# A Minibinder on the Surface of Phosphoserine Phosphatase

The surface covered by this binder combines exposed loops with neighbouring helices, and mixes acidic and polar side chains with hydrophobic patches. It belongs to a phosphoserine phosphatase from Enterobacterales, and the binder is a helical protein of 94 residues. All structures and binding effects described here are computed, not measured.

Target sequence: MKNITSLAVFDLDETLLSGDSSRLWTRYLWDKKIITDSQFLALDDQMIADYHAGKLNMDDYLYQHLSFYRNYNIETINQWVNDYIEECITPLLYPQGRDIIAQYQQQHIPVIIISATMSFLVHPIAKQLNADISMGIDMEMKEDHYTGYVDGIPTFREGKVSRLQQWMENENINKSYVYFYTDSSNDLPLCYQADNVFTINADKQLAQIANKKGWTSLKWDLNK

Starting binder: GAREAFRRLLRVDPGDARRAVRAIPKFQARFPDFPKPATIAELEEIIGYIERVLAVADAEAGPDESKDDSVKRGQAHVILSRYRRTLARARAEQ

Here is the predicted structure of the unmutated complex.
């Protein structure tokens, strides 16, 4: 009874960030001429369209997309990511999200960012947001390179529930109270498991469900 | 062994969706590396079974679904995705 652990859990893209970090990342690589194959951009465009239509096959997307990263040393990718975050991500972080994260931390409530984005993007963005824990789609590594395959459970839909539960088990958290922040109906599986749901600029489907469920709906913007 | 347990899993009626949904994570927990070695035939067979189970379970899920039932159904979806990725990798490496 006294061992309830409160957790503040946040989606990243379109929730804490005004945009999609994976799409912005692919555009950054293109603009820097690191990528010159327009098919790589087209895969991301298709993924975003399928994501918003609620019909994304994450396994098919990852299979096609991740093979690109076999071609570069992980340290090189991380250097590009650091520059990308400073140039492209930092200006897009919602100040309301930063404020709420700080409020939870003042209450000694751990802040978790959980995202359907690759971990090599999620982790450094979450560090800039001062989150306590971050979870993304882990990529299998061999020596100094990614292999092109997913490692473990992707943090997408039901996989977010499984990954959060695994983390809680590893931390010996038996009972929790979860505050969850998201913009996307793709996160409905975690919404239904959470104790208190806040929608941020929600898509149509999520907004309708949030209204029926009495979840708190918020509008965030970059004007501050 | 794992193959005998797999044959017992397949005998759980997909129409008894609540029971079948819960049997899938139990099998995975006991035999996390199944099939070992990976065979396309066994991967296709377990994928097909889980798809039939989830077709029933997802259709029966309603607004009254308990959190525990929802978690178990979600675990079956995650396991299905894992087998599909394993199958795709096995086919690519042939």
């Amino acid at each position: 009874m006294k061992n309830i652990t409160s957790l503040a859990v946040f989606d990243l893209d379109e929730t804490l960030l005004s945009g999609d970090s994976s799409r912005l990342w692919t555009r950054y690589l293109w603009d820097k001429k690191i990528i010159t194959d327009s098919q790589f951009l087209a895969l991301d465009d298709q993924m975003i369209a399928d994501y918003h239509a609620g019909k994304l096959n994450m396994d098919d997307y990852l299979y096609q997309h991740l093979s690109f990263y076999r071609n570069y040393n992980i340290e090189t990718i991380n250097q590009w990511v650091n520059d990308y975050i400073e140039e492209c991500i930092t200006p897009l972080l919602y100040p309301q999200g930063r404020d709420i994260i700080a409020q939870y931390q003042q209450q000694h409530i751990p802040v978790i960012i959980i995202s359907a984005t690759m971990s090599f993007l999620v982790h450094p963005i979450a560090k800039q947001l001062n989150a306590d824990i971050s979870m993304g789609i882990d990529m299998e590594m061999k020596e100094d390179h990614y292999t092109g395959y997913v490692d473990g459970i992707p943090t997408f839909r039901e996989g977010k529930v499984s990954r959060l539960q695994q983390w809680m088990e590893n931390e010996n958290i038996n009972k929790s109270y979860v505050y969850f922040y998201t913009d996307s109906s793709n996160d409905l599986p975690l919404c239904y498991q959470a104790d208190n749901v806040f929608t941020i600029n929600a898509d149509k489907q999520l907004a309708q469900i949030a209204n029926k469920k009495g979840w708190t709906s918020l509008k965030w913007d970059l004007n501050k | 062994g794992a193959r005998e347990a797999f044959r017992r899993l397949l005998r759980v009626d997909p129409g008894d969706a609540r029971r079948a949904v819960r049997a899938i994570p139990k099998f995975q927990a006991r035999f996390p590396d199944f099939p070992k070695p990976a065979t396309i035939a066994e991967l296709e067979e377990i994928i097909g079974y889980i798809e039939r189970v989830l077709a029933v379970a997802d259709a029966e899920a309603g607004p009254d679904e308990s959190k525990d039932d929802s978690v178990k159904r979600g675990q079956a979806h995650v396991i299905l995705s894992r087998y599909r990725r394993t199958l795709a990798r096995a086919r690519a490496e042939q």

The binder initially meets the target through its fourth helix. Near one end, binder K67 pairs with target D195, and V71 rests on Q193. In the middle, binder H77 and V78 lie against target E158, with V78 also touching I153. Farther along, binder S81 and R85 engage target D59, and R89 reaches E140 and Y149.

Each step makes one or more replacements in the template, meaning the best design so far, and is compared with it.

## Step 1: R89->M

The R89->M variant shows much poorer predicted binding. In the template, binder R89 forms a salt bridge with target E140 and lies against Y149. Methionine is long and flexible but uncharged, so losing the ion pair is a plausible cause. The variant has no reliable docked position from which to read new contacts, and it is dropped.

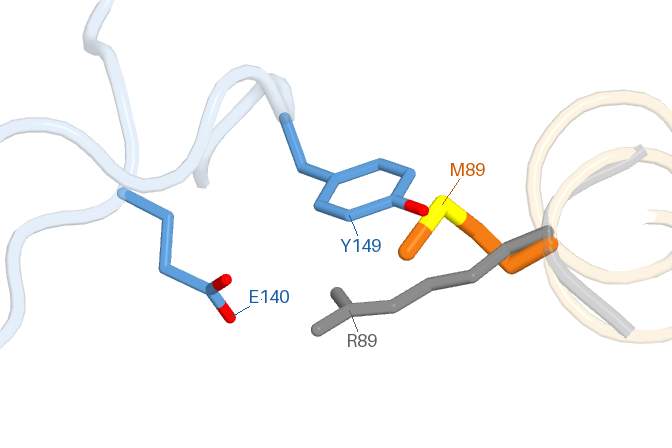
R89->M beside target E140 and Y149, with the variant overlaid on the earlier pose; the old side chain is gray, the new one orange and target residues blue. Dashes in these pictures mark polar contacts in a single prediction; the description keeps to bonds found in a majority of the models.

## Step 2: K67->E/D68->N

The binder is changed by K67->E/D68->N, and the prediction is severe impairment. Binder K67 gives up its salt bridge with target D195, and the glutamate only grazes Q193. Position 68 has no lasting contact before or after. Reversing a charge near an aspartate may be costly in this pose, but the two replacements cannot be separated. Neither is kept.

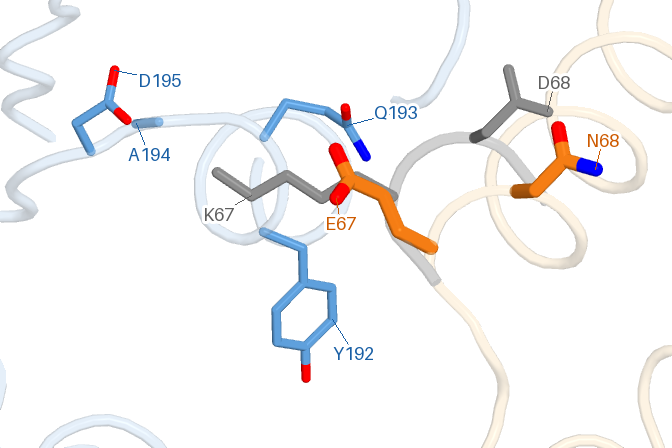
K67->E/D68->N with target Y192, Q193, A194 and D195.

## Step 3: R84->K/E93->Q

The modelled grip of the R84->K/E93->Q variant loosens sharply. Binder residue 84 brushes target D59 as either arginine or lysine, while residue 93 loses a marginal contact with Y149. Binder R85 also stops packing against target V150. These small changes do not readily explain so large a loss, and the template stands.

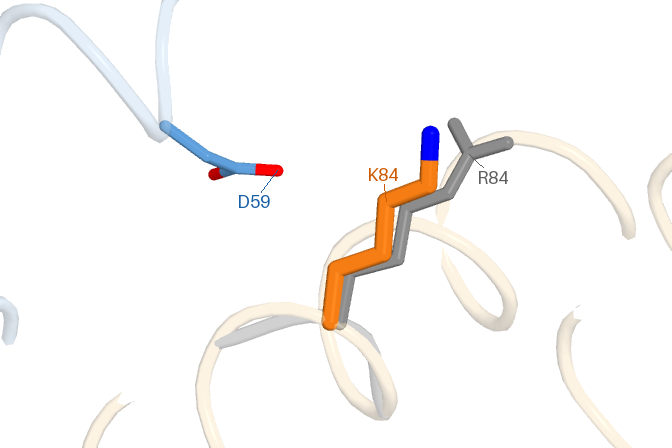
R84->K near target D59.

## Step 4: G74->M/E93->L

With G74->M/E93->L applied, predicted binding is greatly reduced. Binder G74 and E93 only skim target E158 and Y149, respectively, and the variant cannot be placed on the target with confidence. Glycine allows a helix to approach another surface closely, so methionine may be too bulky here, although the leucine could also contribute. The pair is discarded.

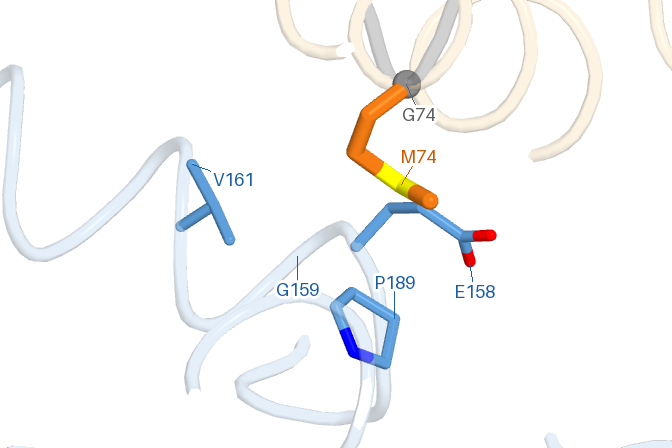
G74->M, overlaid on the earlier pose, among target E158, G159, V161 and P189.

## Step 5: R82->Y

R82->Y is expected to strengthen the complex greatly. Binder R82 has no stable partner, whereas tyrosine packs against target G152 and I153. A flat aromatic ring suits the exposed backbone of a glycine and the hydrocarbon side chain of an isoleucine, which probably gives the helix a new anchor.

The binder also shifts, and its second helix gains contacts: Q28 lies against target I153 and hydrogen-bonds to Q166, while A29 meets Q165. In exchange, binder K67 loses its bridge to target D195, H77 leaves E158, and V78 leaves I153. This variant becomes the template.

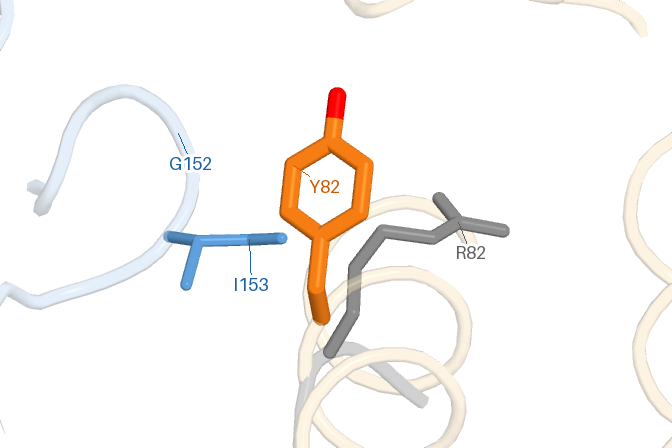
R82->Y with target G152 and I153.

## Step 6: A29->K/I79->V

Against the target, the A29->K/I79->V variant is predicted to perform far worse than the template. Binder A29 fits against target Q165, but lysine finds no steady partner. Shortening binder I79 to valine removes light contacts with target I153 and S162.

The pose moves. Binder V78 settles on target I153 and E158, and R85 on V150, while Q28 and P32 lose their hold on Q166. Either replacement might unseat the second helix, and neither is retained.

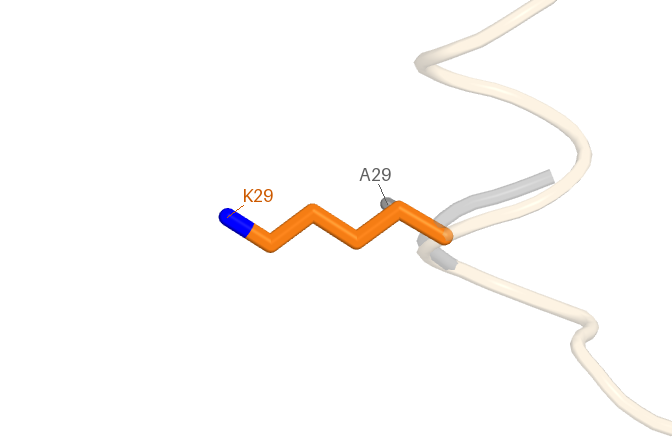
A29->K, with the old binder overlaid on the new pose and no target residue near enough to draw.

## Step 7: P32->E/V71->I

The P32->E/V71->I variant shows far weaker computed binding. Binder P32, in a loop, rests on target Q166, a contact that glutamate does not keep. Binder V71 nestles among target V161, P189, Y192 and Q193, whereas isoleucine retains only Q193.

The binder shifts, regaining contacts through H77 and V78 but losing those of Q28 and A29. An extra carbon may overfill the valine's niche, or the loop may need proline's rigidity. The template is unchanged.

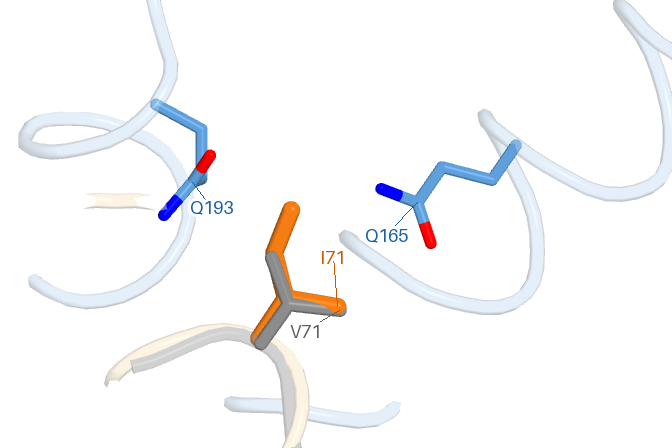
V71->I near target Q165 and Q193, with the old binder overlaid on the new pose.

## Step 8: Q75->F

The binder is changed by Q75->F, with a large loss of predicted affinity. Binder Q75 packs against target V161 and hydrogen-bonds to both S162 and Q165. Phenylalanine contacts E158 and V161, but its ring can make neither bond.

The Q28 hydrogen bond to target Q166 also disappears, as do the contacts of binder A29 with Q165 and V71 with V161. Hydrophobic bulk appears to be a poor substitute for a well-placed amide, so glutamine stays.

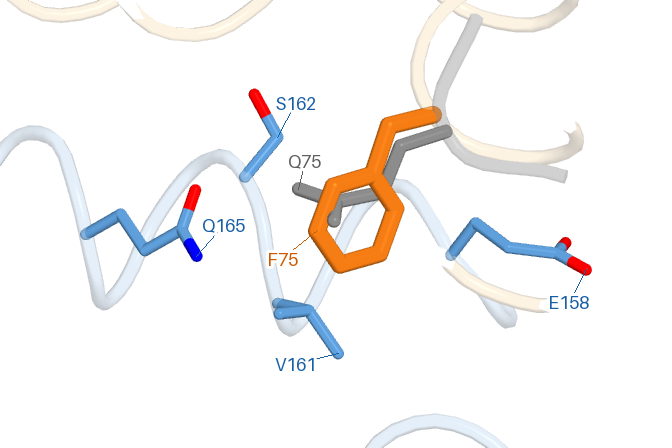
Q75->F among target E158, V161, S162 and Q165.

## Step 9: A29->Q/R89->K

The predicted grip of the A29->Q/R89->K variant loosens markedly. Lysine at binder position 89 preserves both the salt bridge with target E140 and the packing against Y149. Glutamine at 29 loses the contact with target Q165, as lysine did there in step 6. This suggests a need for a small residue at 29, though neither step tests that position alone. The variant is set aside.

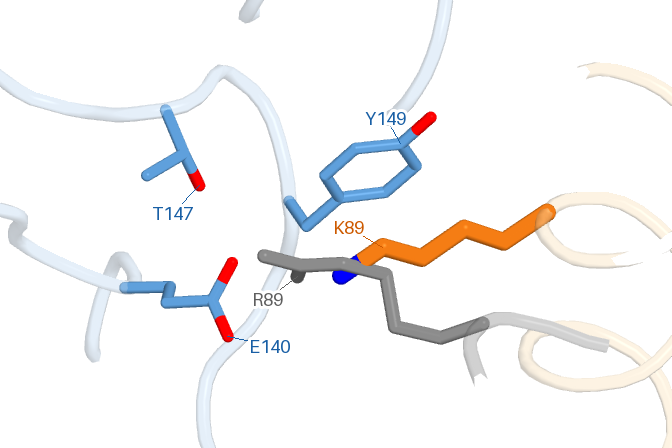
R89->K with target E140, T147 and Y149.

## Step 10: R89->Q

With R89->Q applied, binding is expected to be reduced. Glutamine still lies against target Y149 but cannot form the salt bridge with E140. Both neutral residues tried at binder position 89 fare worse than arginine, supporting the inference that positive charge matters here. R89 remains.

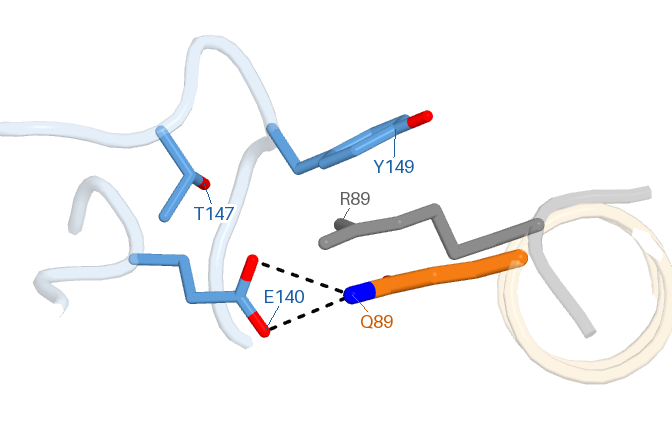
R89->Q beside target E140, T147 and Y149.

## Step 11: P25->E

P25->E is expected to weaken the complex greatly. Binder P25, in the second helix, only grazes target Q165, and glutamate makes no lasting contact. The pose shifts, bringing binder V78 onto target I153 and E158, and R85 onto P154, but breaking the contacts of Q28 and A29. A negative charge may be unwelcome at this edge of an already acidic surface. The replacement is not adopted.

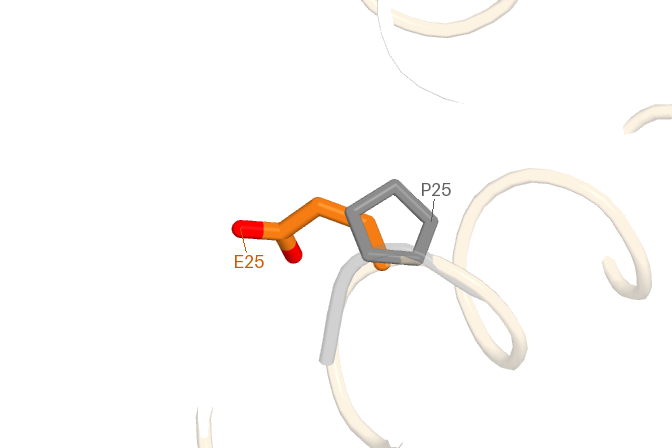
P25->E, with the old binder overlaid on the new pose and no target residue within drawing range.

## Step 12: Q75->E

The Q75->E variant performs far worse than the template in the predictions. Glutamate keeps the packing against target V161 and the hydrogen bond to S162, but loses the bond to Q165. Binder V78 gains contact with target I153, while the bonds from binder Q28 to Q166 and K72 to Q193 vanish.

Glutamine can both donate and accept hydrogen bonds, whereas charged glutamate only accepts them and would sit near target E158. Together with step 8, this points to a need for the neutral amide, and Q75 is retained.

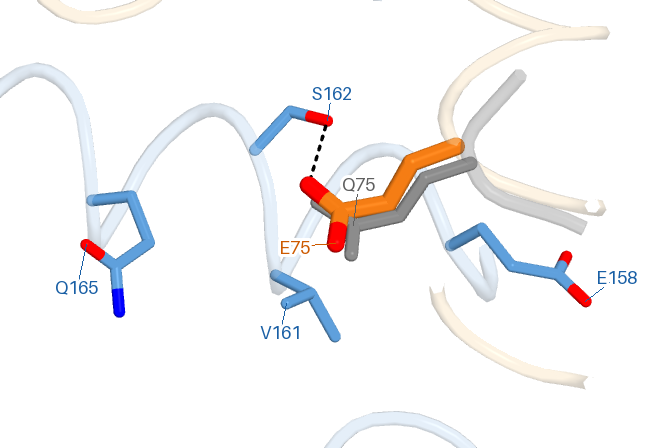
Q75->E with target E158, V161, S162 and Q165.

## Step 13: P25->V/A41->E

The P25->V/A41->E variant shows better predicted binding. Valine brushes target Q165 much as proline does, and binder position 41, in the third helix, has no steady target contact in either form. Elsewhere, binder K36 gains a salt bridge with target D151 and V78 packs against I153, while K72 loses its bond to Q193.

The benefit seems indirect, perhaps a small adjustment of the binder's fold, and cannot be assigned to either replacement. Both enter the template.

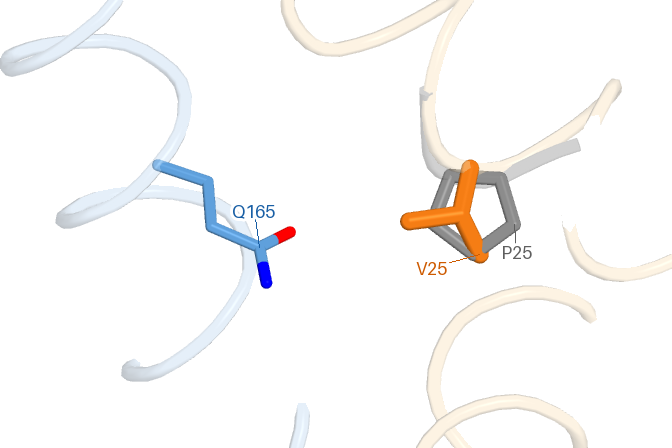
P25->V near target Q165.

## Step 14: K67->D/G74->A

The binder is changed by K67->D/G74->A, and what follows is a predicted impairment. Aspartate at 67 keeps the lysine's contact with target Y192 and adds a salt bridge with target K213. Alanine at 74 presses on target E158, which glycine only skims, and binder Q75 loses its own contact with E158. The new contacts do not yield a net gain, and the pair is dropped.

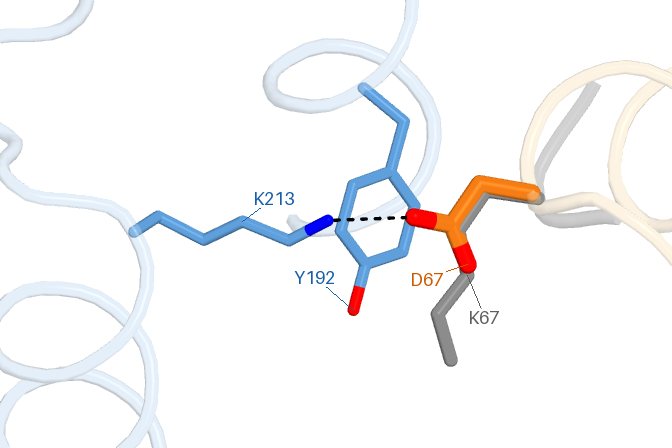
K67->D with target Y192 and K213.

## Step 15: F6->L/A59->E

The computed grip of the F6->L/A59->E variant neither tightens nor loosens appreciably. These binder positions lie in the first and third helices and have no steady target contact before or after, which fits the neutral result. The template is kept.

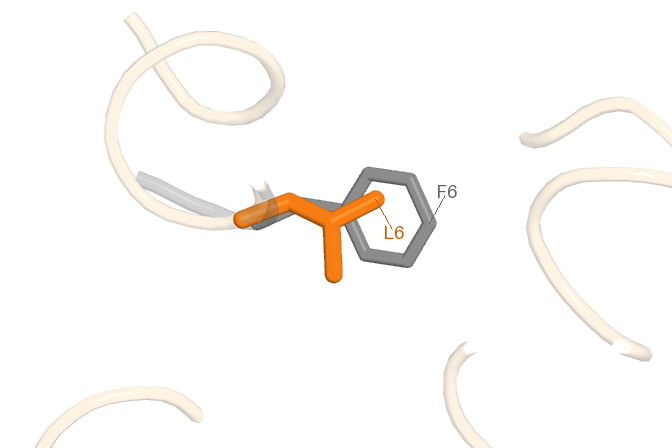
F6->L, with no target residue close enough to be shown.

## Step 16: D68->T

With D68->T applied, predicted binding is roughly maintained. Binder D68 hydrogen-bonds to target Q193 in the current template, whereas threonine makes only glancing contact. The bond seems to contribute little, perhaps because water competes for polar groups at the rim of an interface. D68 stays.

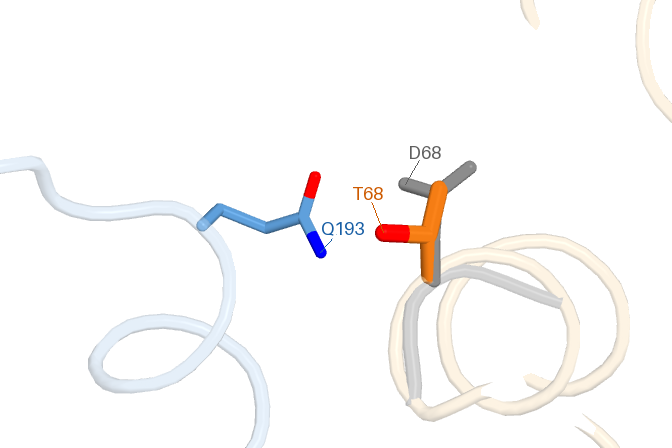
D68->T beside target Q193.

## Step 17: K67->D

K67->D is expected to leave the strength of the complex about the same. Aspartate again touches target Y192 and pairs with K213, and binder K72 recovers its hydrogen bond to Q193. The added polar contacts bring no clear advantage, so the replacement is not carried forward.

Because K67->D is neutral alone, the loss in step 14 probably comes from G74->A. Even a methyl group may crowd target E158.

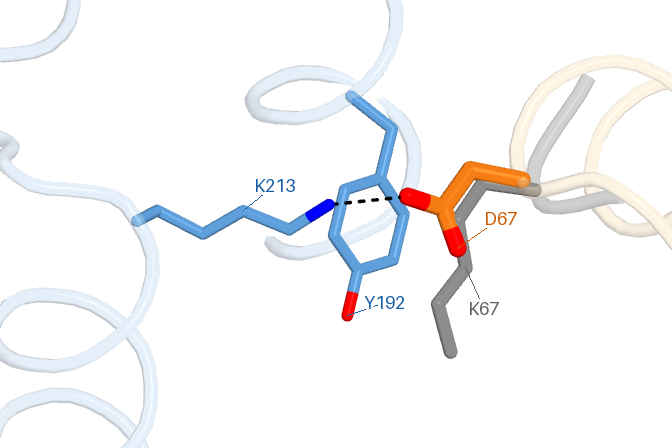
K67->D alongside target Y192 and K213.

## The resulting design

The best design is the template from step 13, which carries P25->V/A41->E/R82->Y. Its interface is modelled with confidence, and its predicted binding is far better than that of the starting binder.

Final binder: GAREAFRRLLRVDPGDARRAVRAIVKFQARFPDFPKPATIEELEEIIGYIERVLAVADAEAGPDESKDDSVKRGQAHVILSYYRRTLARARAEQ

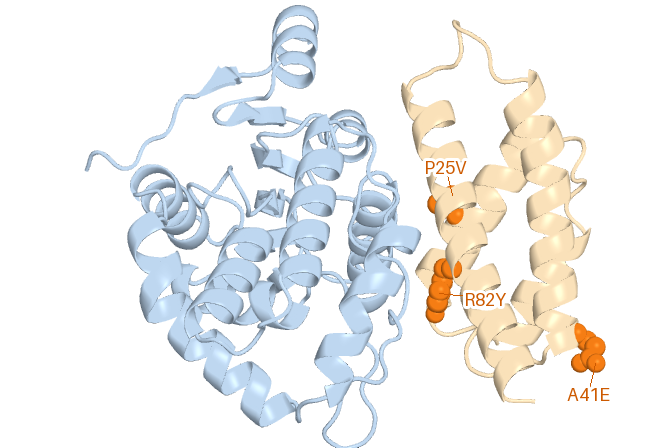
The whole final complex, with the target pale blue, the binder pale orange and side chains that differ from the start as orange spheres.

## What this target wants

The predictions favor a fourth helix that matches each patch along its path. Binder position 82 does best with tyrosine over target G152 and I153, the one replacement that improves predicted binding on its own. Position 75 calls for a neutral amide that bonds to target S162 and Q165, and position 89 for a positive charge opposite E140. Binder V71 fills the niche formed by target V161, P189, Y192 and Q193, while V78 rests on I153. Binder S81 and R85 hold target D59, although neither is varied here.

A second set of contacts appears to matter as well: binder Q28 on target I153 and Q166, the small A29 on Q165, P32 on Q166, R30 on E169, and K36 paired with D151. Many of the largest predicted losses coincide with disruption of this group.

The predictions disfavor glutamate at binder position 25, phenylalanine or glutamate at 75, and neutral residues at 89. Less directly, since the evidence comes from paired replacements, they argue against enlarging A29, V71 or G74. Positions 67 and 68 are more tolerant in the final pose, where gaining a salt bridge or losing a hydrogen bond makes little computed difference.